# Fitting a minibinder to a Clostridium ESAT-6-like protein

A helical protein surface poses a mixed chemical problem. Its oily side chains favor burial, while the polar and charged groups between them are costly to strip of water. A binder has to accommodate both. Here the target is an ESAT-6-like protein from Clostridium, possibly a single domain of it, and the binder is a 71-residue miniprotein.

Target sequence: MASSKITITPQELTNSAGKFKRGSQTTAQLLSSLRSEVQRLESTWQGASQSAFFQKFDQLKKPLDEFVTVLDEINQQLTGVAKAMQDADNQIASKLR

Starting binder: MREIMEKIKEFAKELLSAAQDLTREFKDLLDDIEDKDSGDDGDVDVIGKLIDKLDDLLDANAAFVTLLEES

Modelled complex:
Amino acid sequence: MASSKITITPQELTNSAGKFKRGSQTTAQLLSSLRSEVQRLESTWQGASQSAFFQKFDQLKKPLDEFVTVLDEINQQLTGVAKAMQDADNQIASKLR
Amino acid sequence: MREIMEKIKEFAKELLSAAQDLTREFKDLLDDIEDKDSGDDGDVDVIGKLIDKLDDLLDANAAFVTLLEES
């Protein structure tokens, strides 16, 4: 514990949520690059003798695509929590006037 | 071919590292949120399911990296 109060502000939560949006974008770029290289490997490796490798890669495509989607969902969920915290703070400030 | 495989290994390792870092960041952030709101079970349940899905996807990423290293 570096602080006597462990309260996260809506602004800090929004900033942290942004990391997941950028993470989703970076992951999507990495996946696109990975697919391109695997496709180059497939065309260079003319024939079906390597089919076990490409079958395994095909099985992993969907989980990898879902990772990008999950990061986007995390950004949306955290942004929603930050908005709810901000709305509660505004209600408190309104009552103190 | 070897050049292509090395690029594939590099991309897969970067993907795994990013997935691990982001999963850890999310778990840490969730702990900070839950300390502030112990009575909100609905939002926590949705977030917990996302963590489980991230862990499953990390396992898939690690399996792919292992496959590449065995090639």

Every structure and outcome below comes from computational prediction and assessment of the interface, not from measurement. Each candidate makes one or more swaps in the baseline, the best design so far. The first baseline is the starting binder, which cannot be placed reliably on the target.

## L29V/F64W

The L29V/F64W candidate is a poorer predicted binder than the start. It shrinks a side chain in the binder's first helix and enlarges one in the second. Neither design has a trustworthy placement, so contacts cannot explain the difference.

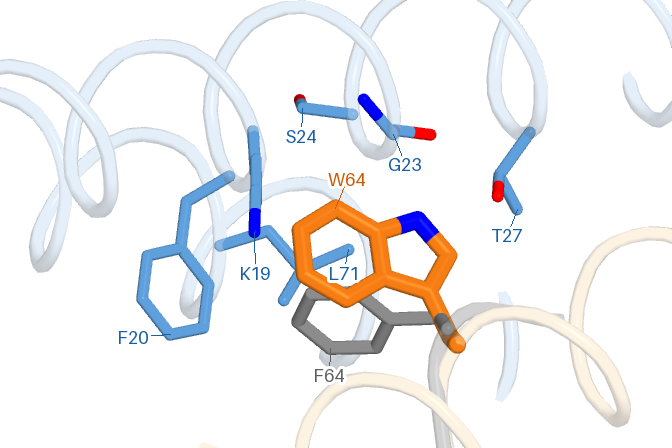
F64W near target Phe20, Thr27 and Leu71, with the old binder laid onto the new pose; the old side chain is gray, the new one orange and the target residues blue. Dashes in these pictures mark polar contacts in a single prediction; the description keeps to bonds found in a majority of the models.

## F11Y/D32R/D40Y

With F11Y/D32R/D40Y, predicted affinity increases, and the binder now has a well-defined position. Its Tyr11 lies against target Ser33, Leu34 and Glu37, and its Tyr40 against target Val81 and Ala84. Binder Arg32 forms a salt bridge with the target's Glu12, hydrogen-bonds to its Thr7 backbone and rests on its Ile8.

Trading two short acidic side chains for longer ones plausibly improves both reach and charge matching, though no single swap can take the credit. All three enter the baseline.

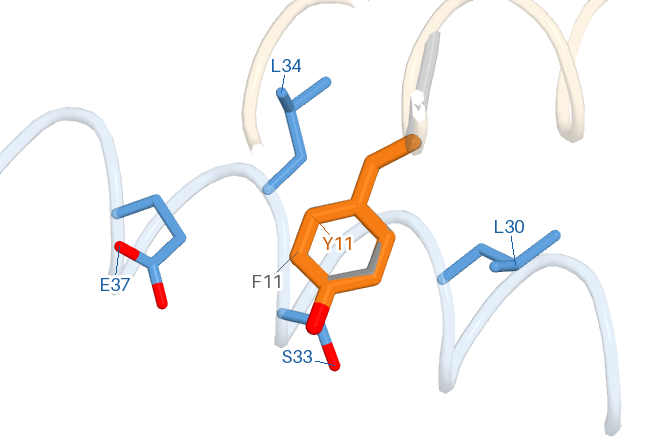
F11Y beside target Leu30, Ser33, Leu34 and Glu37.

## K7P

K7P is predicted to be deleterious. Binder Lys7 touches target Glu37 but sits near the similarly charged target Arg40. Proline removes that possible repulsion, yet the placement becomes uncertain. It lacks the backbone hydrogen that a helix uses for bonding, so it probably disturbs the first helix.

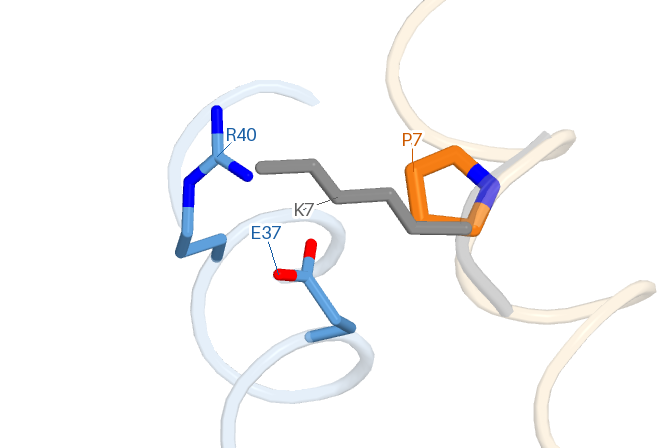
K7P with target Glu37 and Arg40.

## I8V/L50V

Computed binding goes down with I8V/L50V. In the baseline, binder Ile8 nestles among target Leu34, Glu37, Val38 and Leu41, while Leu50, on the binder's second helix, meets target Val70, Glu73 and Ile74. The candidate has no dependable binding mode. Shorter valines may underfill either patch, but the two effects cannot be separated.

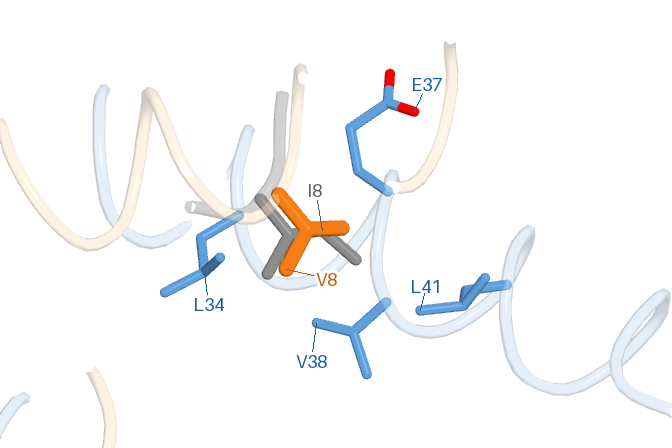
I8V among target Leu34, Glu37, Val38 and Leu41.

## M5Y/D35H/L68Y

M5Y/D35H/L68Y ranks lower than the baseline. Binder Met5 and Leu68 approach target Phe53 from different helices, while binder Asp35 has no consistent partner. After the swaps, the complex is poorly defined, perhaps because two rigid tyrosines crowd a space that more flexible side chains can share.

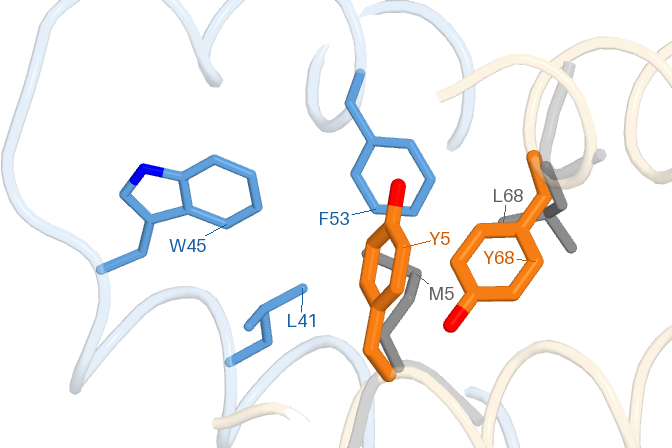
L68Y and M5Y around target Leu41, Trp45 and Phe53.

## L22F/I33K/F64A

Predicted affinity decreases sharply with L22F/I33K/F64A. Binder Leu22 ordinarily sits against target Phe20, Gly23 and Leu71, and binder Ile33 grazes target Leu13 and Leu78. Binder Phe64 covers target Leu34, Phe57 and Leu60. The swaps add bulk at the first nonpolar patch, put a charge beside the second and remove a ring from the third. Any of these could explain why a reliable placement disappears.

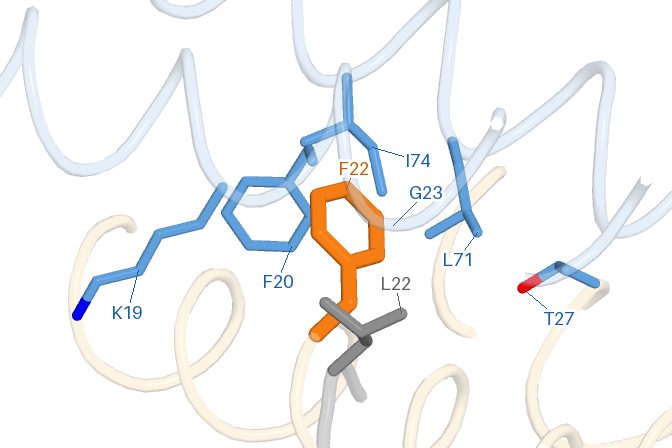
L22F near target Phe20, Gly23 and Leu71, with the variant laid onto the earlier design's pose.

## F64A

On its own, F64A also gives a poorer predicted binder, again without a clear placement. Alanine's methyl group is probably too small to replace the ring against target Leu34, Phe57 and Leu60. The drop is smaller than for the triple swap, suggesting that L22F, I33K or both carry an additional cost.

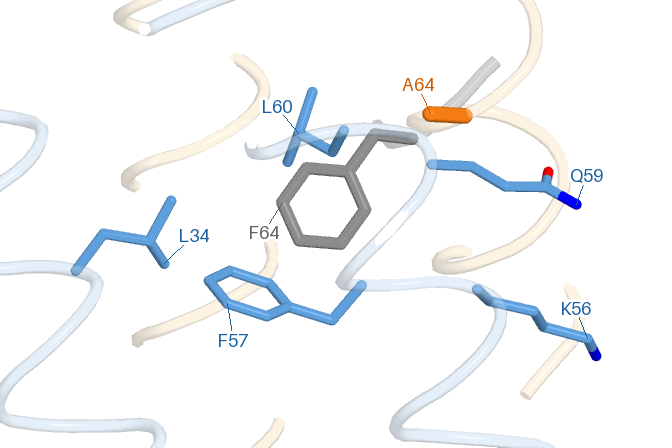
F64A opposite target Leu34, Phe57 and Leu60.

## L67K

L67K sends computed binding down. Near the end of the second helix, binder Leu67 leans on target Phe53 and Lys56; with lysine there, the binder's position is unresolved. The likely problem is a positive charge brought next to another, along with less nonpolar cover for the aromatic ring.

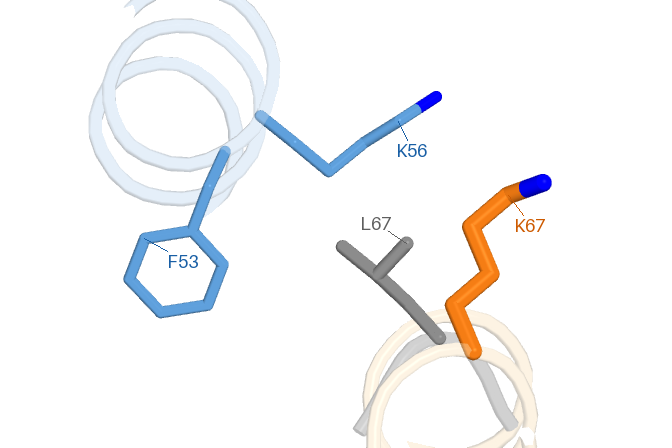
L67K beside target Phe53 and Lys56.

## D35A/S71Q

The D35A/S71Q candidate is a better predicted binder. Neither original residue holds a persistent contact with the target. Now binder Ala35 brushes the target's loop at Lys5, Ile6 and Thr7, and the binder's terminal Gln71 reaches target Phe53. Elsewhere, binder Leu15 and Leu22 lose touch with target Leu64 and Gly23, respectively.

Alanine may be easier than aspartate to shield from water, and glutamine reaches farther than serine. Either could matter, and both are carried forward.

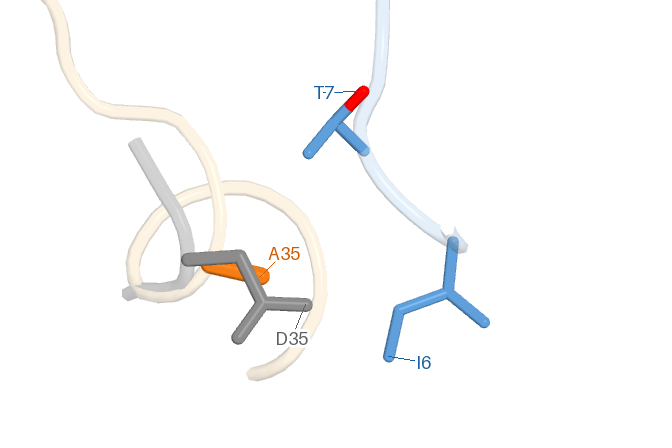
D35A next to target Ile6 and Thr7.

## K7R/A19I/I33V

Together, K7R/A19I/I33V are predicted to be deleterious. Binder Arg7 gains a salt bridge to target Glu37, although it lies close to target Arg40. Binder Ile19 meets target Phe67, just as alanine does. Binder Val33 keeps target Leu13 but gives up isoleucine's contacts with target Val81 and Met85. Lost nonpolar packing may outweigh the new charge pair, though the swaps are not tested separately.

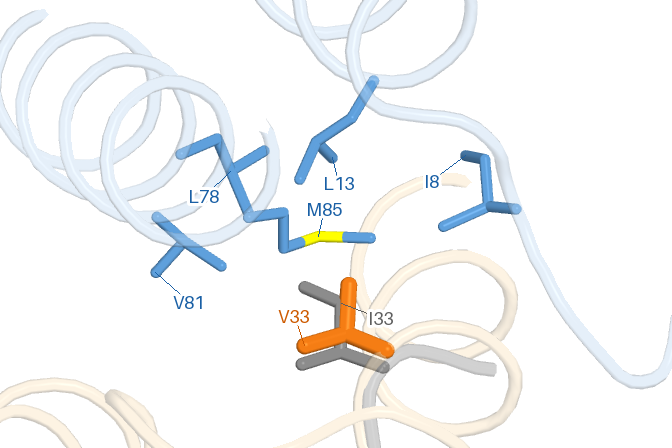
I33V with target Leu13, Leu78, Val81 and Met85.

## Y11N/K36L

Predicted affinity decreases with Y11N/K36L. Binder Asn11 hydrogen-bonds to target Glu37 but no longer covers target Ser33 and Leu34. Binder Leu36 retains lysine's contact with target Met85 while losing target Thr7. One hydrogen bond apparently does not repay the coverage given up.

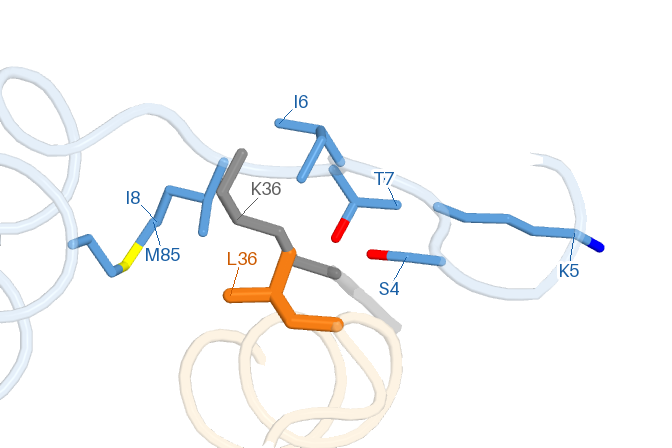
K36L near target Thr7, Ile8 and Met85.

## A35K/F64Y

A35K/F64Y ranks below the baseline. Binder Lys35 loses alanine's light touch on the target loop, whose own Lys5 might repel it. Binder Tyr64 still meets target Phe57 and Leu60, but not target Leu34. Its added hydroxyl may suit this oily patch poorly, although either swap could be responsible.

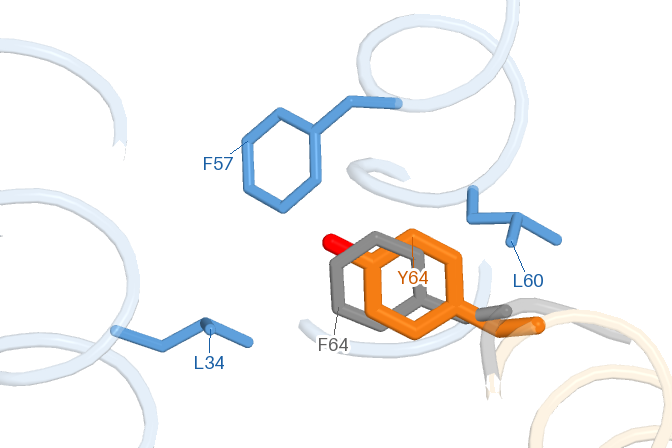
F64Y facing target Leu34, Phe57 and Leu60.

## I8F/L22W

Computed binding goes down steeply for I8F/L22W. Binder Phe8 keeps target Leu34 but leaves the target's Glu37, Val38 and Leu41 for its Phe53, Phe57 and Leu60. Binder Trp22 adds target Gly23 and Phe67 to leucine's partners.

Contacts remain plentiful, so they do not readily explain so large a fall. The bigger rings may distort the fit, as hinted by binder Ile4, Lys7 and Tyr11 all losing some contact with the target.

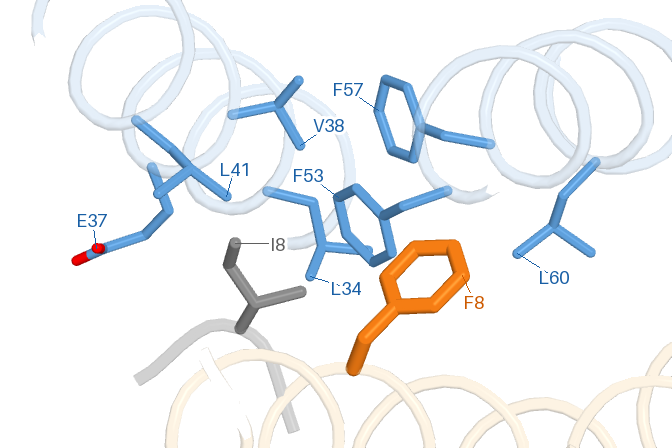
I8F amid target Leu34, Val38, Leu41, Phe53 and Phe57.

## L50Q

Predicted affinity increases greatly with L50Q. Binder Leu50 lies against target Glu73 and Ile74, but its side chain cannot form hydrogen bonds. Glutamine keeps the Ile74 contact and hydrogen-bonds to target Glu73 and Gln77. It seems to match a mixed surface, offering a carbon stem to the oily part and an amide to the polar part.

Along the same helix, binder Tyr40 shifts from target Val81 to Met85, while binder Asp43 and Ile47 pick up target Val81 and Gln77, respectively. L50Q joins the baseline.

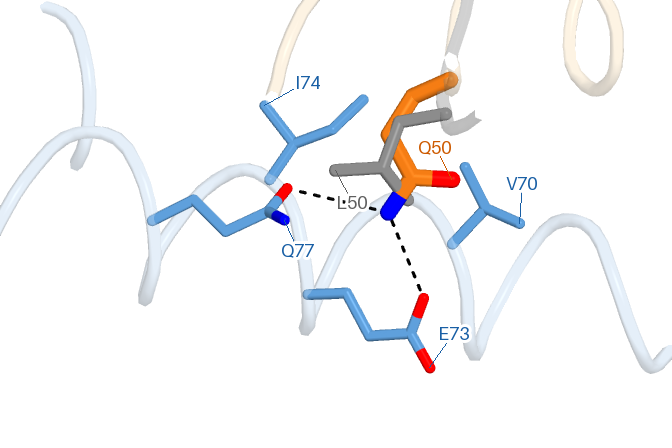
L50Q alongside target Val70, Glu73, Ile74 and Gln77.

## I8W/R32S/F64Y

I8W/R32S/F64Y makes a far poorer predicted binder, with no trustworthy placement. Serine cannot reproduce binder Arg32's salt bridge to target Glu12 and may not reach the target's Thr7 backbone. Tryptophan may overfill the space by target Val38 and Leu41, and tyrosine again adds polarity near target Phe57. Their individual shares are unknown.

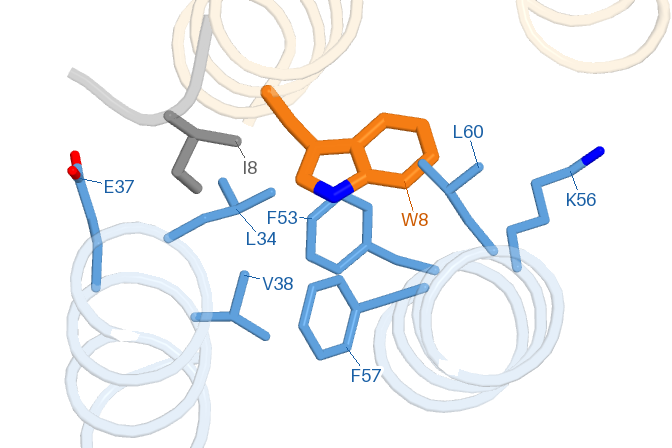
I8W with target Leu34, Glu37, Val38, Phe53 and Phe57.

## I8L/F64V

I8L/F64V is predicted to be roughly neutral, and the baseline stays. Binder Leu8 keeps isoleucine's partners except target Leu41, while binder Val64 retains only target Leu60. New contacts may compensate: binder Leu57, Ala60 and Ala63 reach target Val70, Pro63 and Leu60, respectively. A ring at binder position 64 thus appears dispensable, at least alongside Leu8.

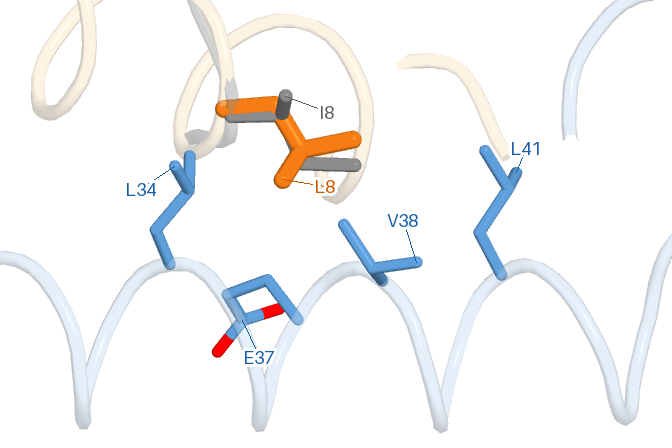
I8L among target Leu34, Glu37, Val38 and Leu41.

## The resulting design

The best design is the L50Q candidate, which carries F11Y/D32R/D35A/D40Y/L50Q/S71Q. It is a far better predicted binder than the start, with a confidently modelled interface.

Final binder: MREIMEKIKEYAKELLSAAQDLTREFKDLLDRIEAKDSGYDGDVDVIGKQIDKLDDLLDANAAFVTLLEEQ

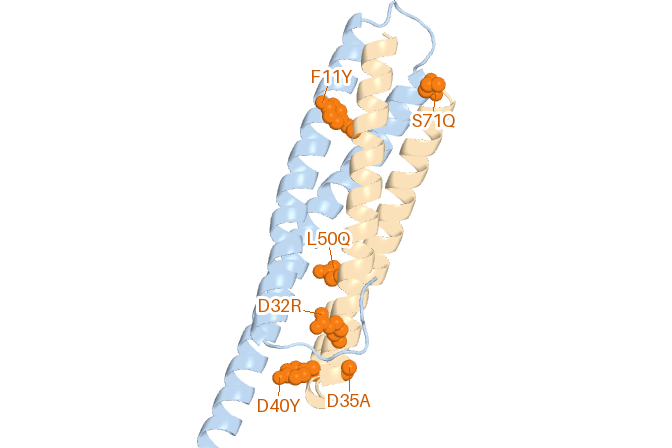
The whole final complex, with the target pale blue, the binder pale orange and the side chains that differ from the start as orange spheres.

## What this target wants from a binder

The predictions favor a nonpolar stripe along both binder helices. Ile8, Leu15, Leu22, Phe26, Leu29 and Ile33 carry it on the first, and Leu54, Leu57, Phe64, Leu67 and Leu68 on the second. Medium aliphatic side chains appear to suit binder positions 8, 22 and 33. Position 64 seems to need a nonpolar group larger than alanine's.

Around that stripe, they favor polar groups with specific partners. The clearest case is binder Gln50, bonding to target Glu73 and Gln77. Binder Arg32, paired with target Glu12, has support only as part of a combination, as do the binder's Tyr11, Tyr40, small Ala35 and longer Gln71.

Single swaps in the binder argue against proline at 7, alanine at 64 and lysine at 67. Less directly, the predictions for combined swaps disfavor large rings at 8 and 22, a shorter or charged side chain at 33, and tyrosine at 64.